Reshaping an antibody Fv against a Lactobacillus DUF1659 protein

An aspartate sits at the start of a strand in the target, a DUF1659 domain-containing protein from Lactobacillus. Around it, the site takes in the rest of that strand, a helix face and a polar loop. Every structure and binding effect described here is inferred by computation, not observed in an experiment.

Target sequence: MSLDLLEQTIQYTFYNQQDDKDNIKSRVFKNVKKGASASGLAKVGDALASLQGADLTAATLIQKQAIPLIDTVN

Starting design: VH: QVQLQESGPGLVKPSETLSLTCTVSGFSDKRYRYHWVRQAPGKGLEWLGVINYKGKAHYNTPFTSRLTISVDTSKNQFSLKLSSVTAADTAVYYCARSKGSSLDHWGQGTLVTVSS VL: EIVLTQSPDFQSVTPKEKVTITCRASQSVGLNLHWYQQKPDQSPKLLIKHILELESGIPSRFSGSGSGTDFTLTINSLEAEDAATYYCQQSFFKTSTFGQGTKLEIK

Structure prediction before any mutation:
């Protein structure tokens, strides 16, 4: 059974080792292309972390898929 | 190009304080952090601690009572003081830089011997 | 404290063969697992950051994989110049630790 991919999002979690407070933050990016590689996604997350002096500590790919329904009710 | 250079005495007597300085040439960016790592002869790498440009430091747990790391941004330097040394503290001491959490630049290392 | 245990401690390998070195963490370290190479009388050199991200200038025969607590450094088609000691490092949150090292020799 093939599911329809409706959207992909990625959530990156950053740890800002420079801050005393509120030093774990997440950012969500929508419209991730199908077939994006783990290495490519990690490189983007690391680049975002580097701009902030933070560390990339997690990356989660979130997929929303449609389940095709078969009509079983009249 | 970024270079890191360790300096300080190569010989320290037991019970005294080991003191080293790392000079970071050519570049100072507030997003980097600076680390001390040591390696006893024939042994593996041991992470000691890290400091940022504001002087906030974190230490490896066994060293929290003996180790102080400090920074002098006007001189592009950061320093290590390790008190109450014994022969077990004999090692090559490296300074290193990180952007994020990986150590992408290292000094050449300096051997410190603890001996009477 | 997070302990990193590498396997094997030592490996003698033939050029052009595939080499696998493992690193196991005592608890999850997320993406904060990095690999270093150290040749005799030299400073360590960063090879791979965040489990799988090859550092600039490192040959493509090096790769990393893993997740959670189990991680692997792979050298595809070993070269003689790859004789060195390899370390994994975790840097989860405020502090860091290194694995005990894996020494590779060419034979």

Numbering is sequential along each chain. Binder residues are marked VH or VL, and unmarked residues are the target's. Each round is compared with the incumbent, the best design so far.

Round 1 models R to H at VH position 33, L to Q at VL position 31 and K to V at VL position 94, which appear to impair binding severely. The variant has no reliable placement. It may miss the hydrogen bond from VH R33 to Q17, or the packing of VL L31 along L56, T57 and A58.

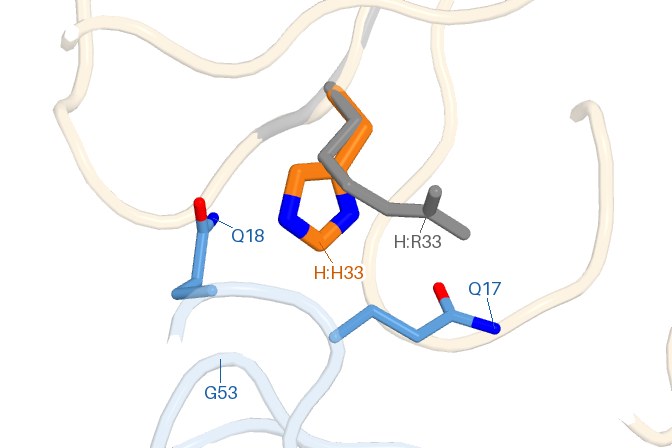
R to H at VH position 33, overlaid on the earlier pose, with the old side chain gray, the new orange and target Q17, Q18 and G53 blue. The close-ups each come from a single predicted structure, whose polar contacts are dashed; the discussion ignores those that don't recur across predictions.

In round 2, with K to L at VH position 99 and N to A at VL position 32, the binder's hold is predicted to tighten. Leucine rests against S50 as lysine did, perhaps sparing the cost of burying a charge. Alanine gives up hydrogen bonds to D55 and the L56 backbone, so these seem dispensable. Both substitutions carry forward.

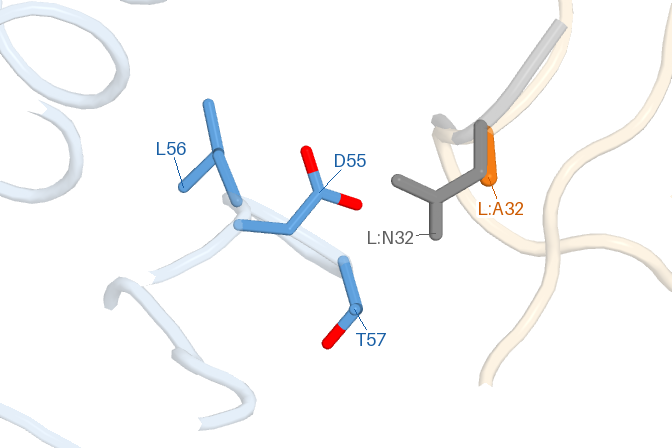
N to A at VL position 32, beside target D55, L56 and T57.

Round 3 brings R to K at VH position 31, E to I at VL position 53 and K to R at VL position 94, and the computed interface is likely better than the incumbent's. Isoleucine keeps contact with A42 and K43 while removing a negative charge near D46, plausibly relieving repulsion. Lysine bonds to the backbone of L51 instead of S50, and VL H50 gains a bond to D46. The new arginine only grazes Y15. All three stay.

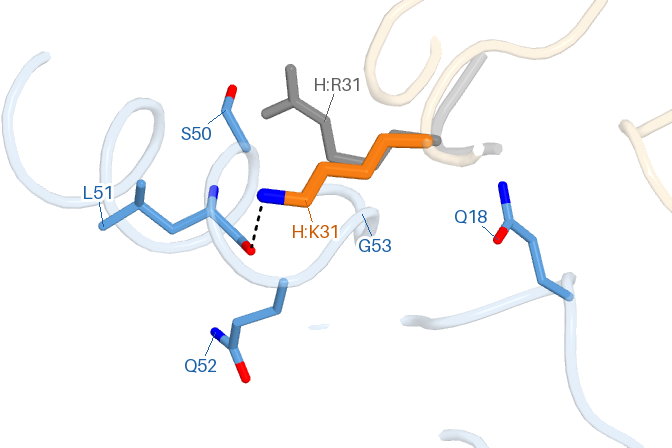
R to K at VH position 31, with target Q18 and S50 through G53.

Round 4 models L to V at VL position 31 and L to H at VL position 52, and binding appears far weaker. Valine retains the strand contacts and histidine still meets A38 and S39, so the contacts do not explain the loss.

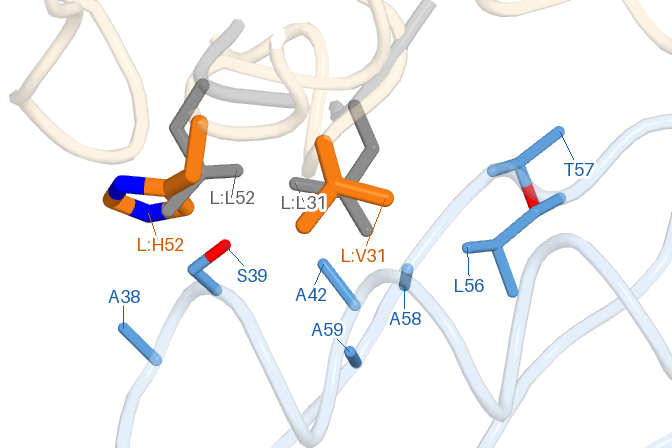
L to V at VL position 31 and L to H at VL position 52, with target A38, S39 and L56 through A59.

Given L to H at VL position 52, F to E at VL position 92 and R to M at VL position 94, the hold in round 5 is expected to loosen sharply. No dependable pose emerges. Only the leucine made substantial contact, and its replacement is shared with round 4, which makes histidine a suspect.

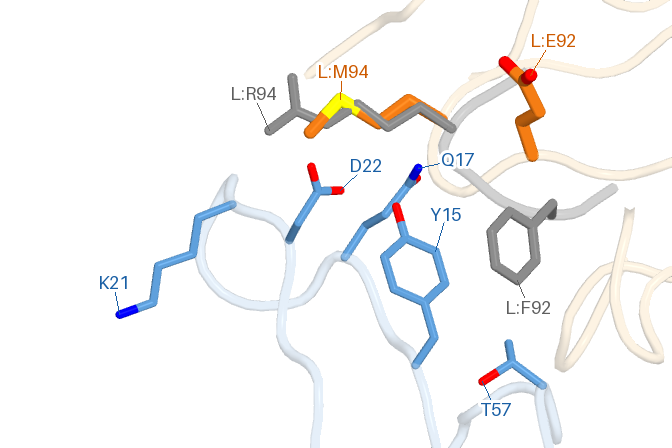
R to M at VL position 94 and F to E at VL position 92, near target Y15, D22 and T57.

For round 6, K to R at VH position 56 and F to L at VL position 92, the predicted interface likely surpasses the incumbent's. Arginine preserves the salt bridge to D20 and adds packing, as its broad charged group allows. Leucine settles against T57, which phenylalanine only brushed. Both are kept.

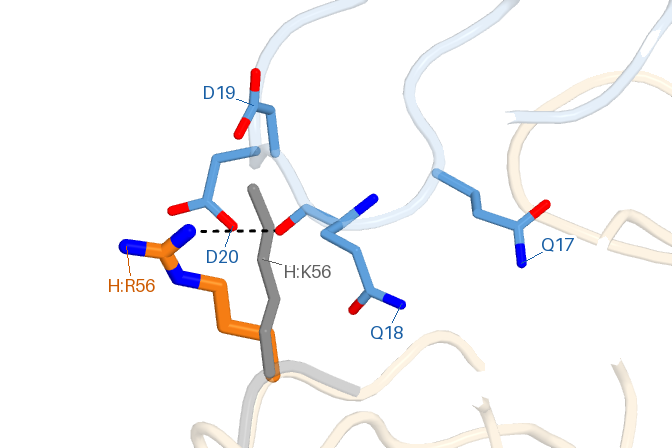
K to R at VH position 56, beside target Q17 through D20.

Round 7 models F to G at VL position 93 and R to K at VL position 94, which appear to weaken binding greatly. Glycine has no side chain to replace the ring's packing against Y15 and I24. Lysine, though still positive, loses the salt bridge that arginine makes to D22 in the incumbent.

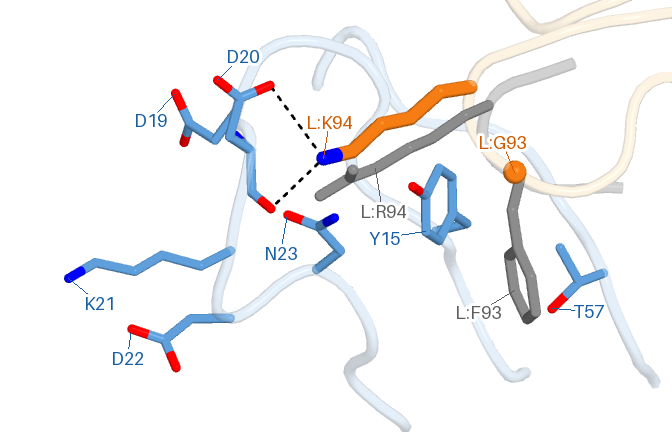
F to G at VL position 93 and R to K at VL position 94, with target Y15 and D19 through N23.

In round 8, with R to K at VH position 33, L to N at VL position 31 and L to F at VL position 52, the predicted hold loosens markedly. The binder shifts. Lysine leaves Q17 for Q18 and G53, asparagine loses the backbone pairing with T57 and much of the strand packing, and phenylalanine meets A42 instead of A38 and S39. Backbone bonds to Q17 and Q18 also disappear.

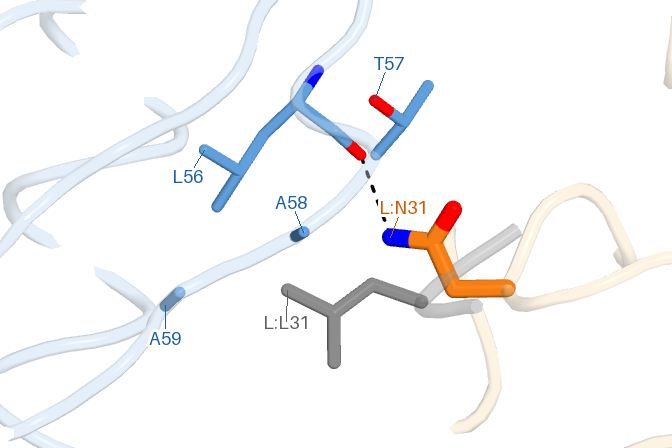
L to N at VL position 31, along target L56 through A59.

Round 9 pairs G to Q at VH position 100 with L to V at VL position 52, and the computed interface is likely far poorer than the incumbent's. The variant cannot be placed reliably. Glycine, whose backbone bonded to Q17, may occupy a spot too tight for a side chain, and valine may fall short of A38 and S39.

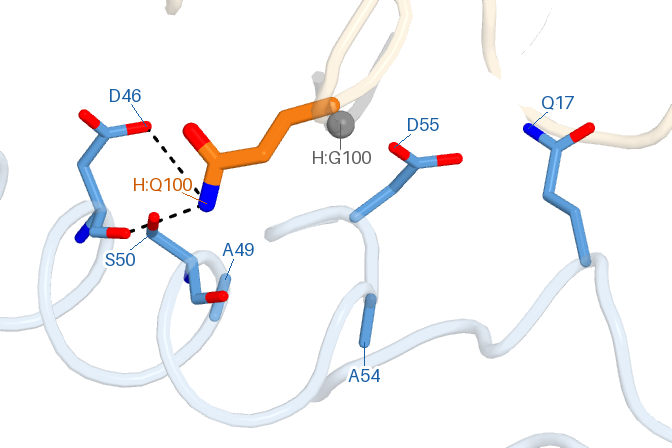
G to Q at VH position 100, among target Q17, S50, A54 and D55.

Round 10 models K to Q at VH position 31 and F to M at VL position 93, and binding appears weaker. Glutamine keeps the backbone bond to Q18 but loses G53, while methionine reaches Y15 but not I24. VH K30 also loses its bond to Q18. Thinner packing is a plausible cause.

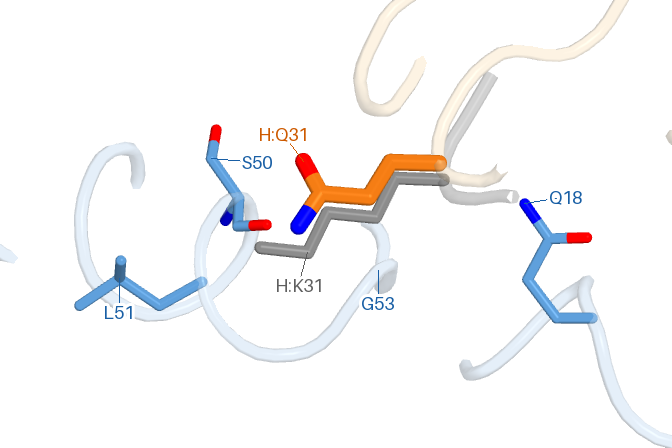
K to Q at VH position 31, with target Q18, S50, L51 and G53.

With N to Y at VH position 52, L to Y at VH position 99 and L to W at VL position 52, round 11 is expected to loosen the hold greatly. The rings find contacts, at Q17 and Q18, at S50, and at A38, S39 and A42 respectively. Elsewhere, however, hydrogen bonds to Q17, Q18 and D55 vanish, suggesting that the bulk displaces neighbors.

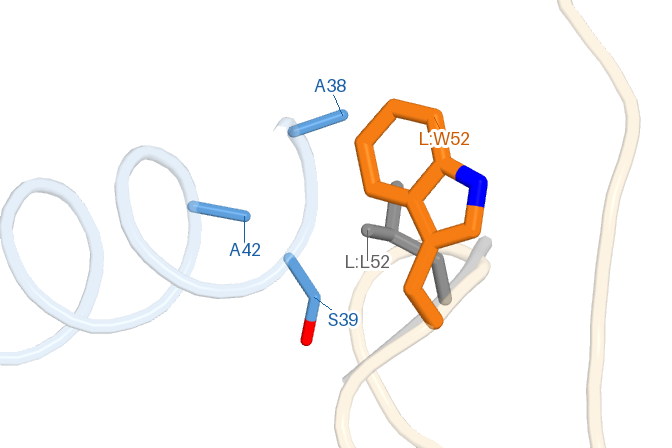
L to W at VL position 52, against target A38, S39 and A42.

Round 12 combines K to D at VH position 30, S to G at VL position 91 and F to Y at VL position 93, and the predicted interface is likely better than the incumbent's. Tyrosine keeps a ring against Y15 and trades I24 for a backbone bond to Q17. Aspartate and glycine make little contact, but VH K31 now packs against Q52 and VL R94 against Y15. These gains seem to outweigh bonds lost to Q17, Q18 and D55. All three carry forward.

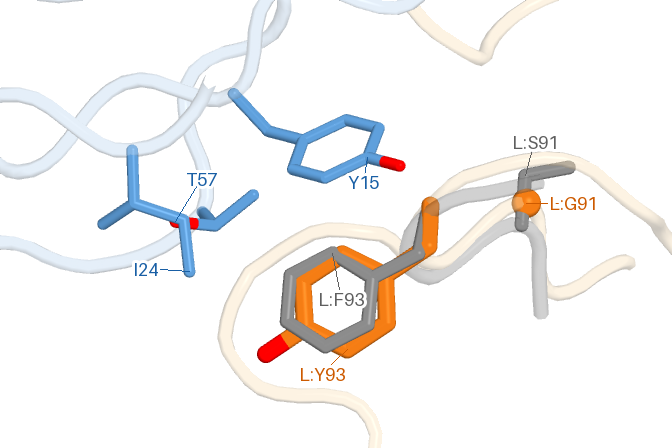
F to Y at VL position 93 and S to G at VL position 91, with target Y15, I24 and T57.

Round 13 models G to Y at VH position 100 and I to M at VL position 53, which appear to impair binding severely. As in round 9, no trustworthy pose results. Crowding near Q17, A54 and D55 would fit both cases, though losing isoleucine's fit on the helix may contribute.

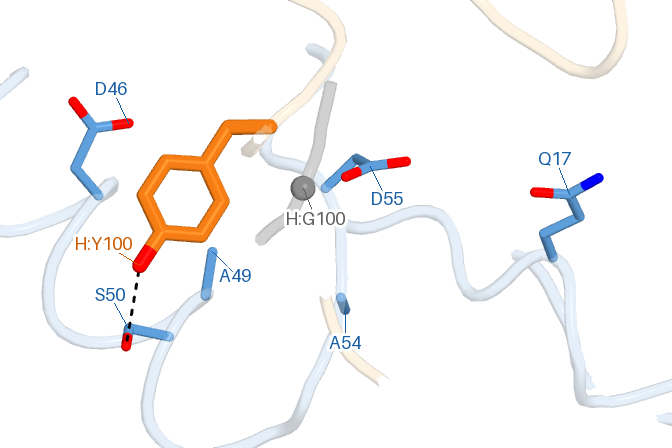
G to Y at VH position 100, among target Q17, S50, A54 and D55.

In round 14, given S to H at VH position 101 and L to M at VL position 31, the hold is predicted to loosen. Histidine forfeits serine's backbone and side-chain bonds to D55. Methionine keeps the strand contacts and adds A42, so histidine is the likelier cause, although bonds to L51 and Q17 also go.

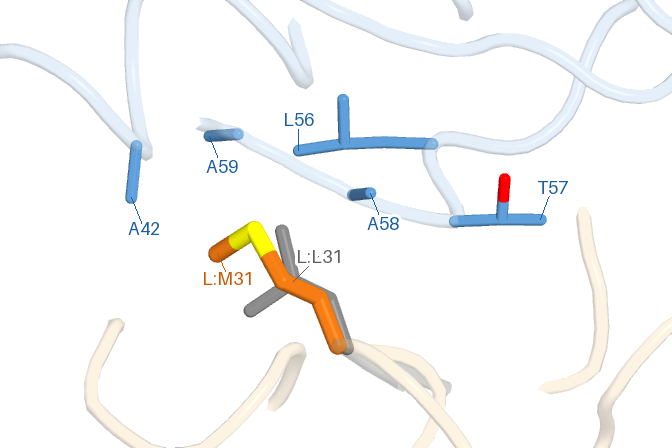
L to M at VL position 31, with target A42 and L56 through A59.

For round 15, Y to V at VL position 93 and R to Y at VL position 94, the computed interface likely falls far below the incumbent's. Both positions stop packing against Y15. The new tyrosine reaches Q17, D19 and N23, but these loop contacts apparently cannot compensate.

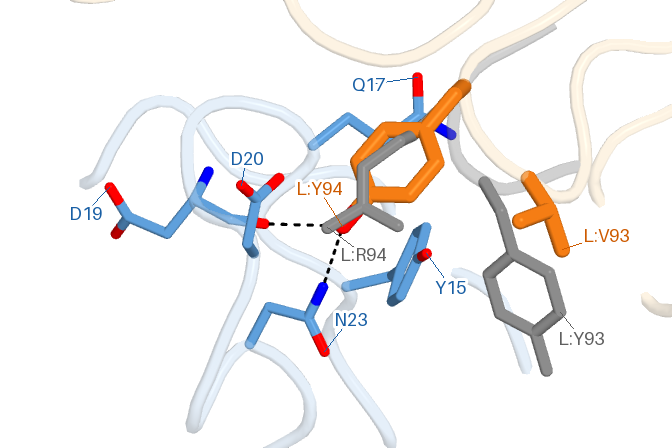
R to Y at VL position 94 and Y to V at VL position 93, with target Y15, Q17, D19 and N23.

Round 16 models G to L at VL position 30, A to L at VL position 32 and Y to F at VL position 93, and binding appears much weaker. VL L30 stays peripheral, while VL L32 presses against Y15, D55 and T57, perhaps explaining why VL L31 loses its backbone pairing with T57. Phenylalanine makes a backbone bond to Y15 but lacks tyrosine's packing there and its bond to Q17.

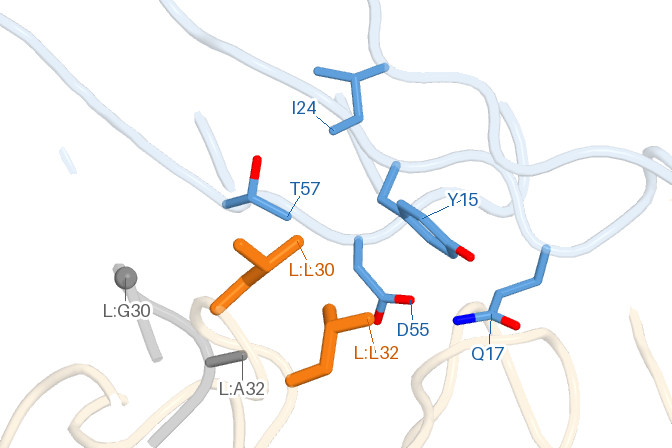
A to L at VL position 32 and G to L at VL position 30, near target Y15, D55 and T57.

The best design is that of round 12, which includes the substitutions from rounds 2, 3 and 6. It is predicted to bind far better than the start, with a confidently modeled interface.

Final design: VH: QVQLQESGPGLVKPSETLSLTCTVSGFSDDKYRYHWVRQAPGKGLEWLGVINYKGRAHYNTPFTSRLTISVDTSKNQFSLKLSSVTAADTAVYYCARSLGSSLDHWGQGTLVTVSS VL: EIVLTQSPDFQSVTPKEKVTITCRASQSVGLALHWYQQKPDQSPKLLIKHILILESGIPSRFSGSGSGTDFTLTINSLEAEDAATYYCQQGLYRTSTFGQGTKLEIK

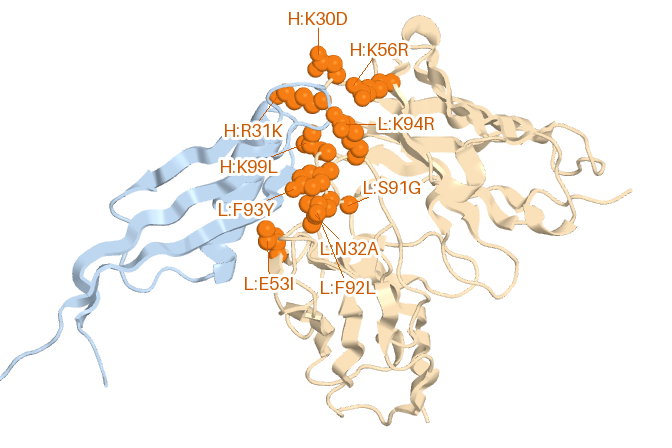
The final complex, with the target pale blue, the binder pale orange and side chains that differ from the start as orange spheres.

No substitution is tested alone, so each position's preference is an inference. Along the target's strand, the predictions favor leucine at VL 31, paired with the T57 backbone, serine at VH 101 bonding to D55, a small residue at VL 32 and leucine at VL 92. On the helix they favor medium aliphatic side chains, namely VL L52, VL I53 and VH L99, with VL K49 and VL H50 meeting D46 and VH K31 reaching the L51 backbone. The polar loop suits VH R33 at Q17, VH N52 at Q18 and VH R56 at D20, while Y15 suits an aromatic ring at VL 93 with VL R94 alongside. The predictions disfavor an acid near D46, large side chains at VH 100 or VL 32, replacement of the leucines at VL 31 and VL 52, and bulk that gains contact at the expense of backbone hydrogen bonds.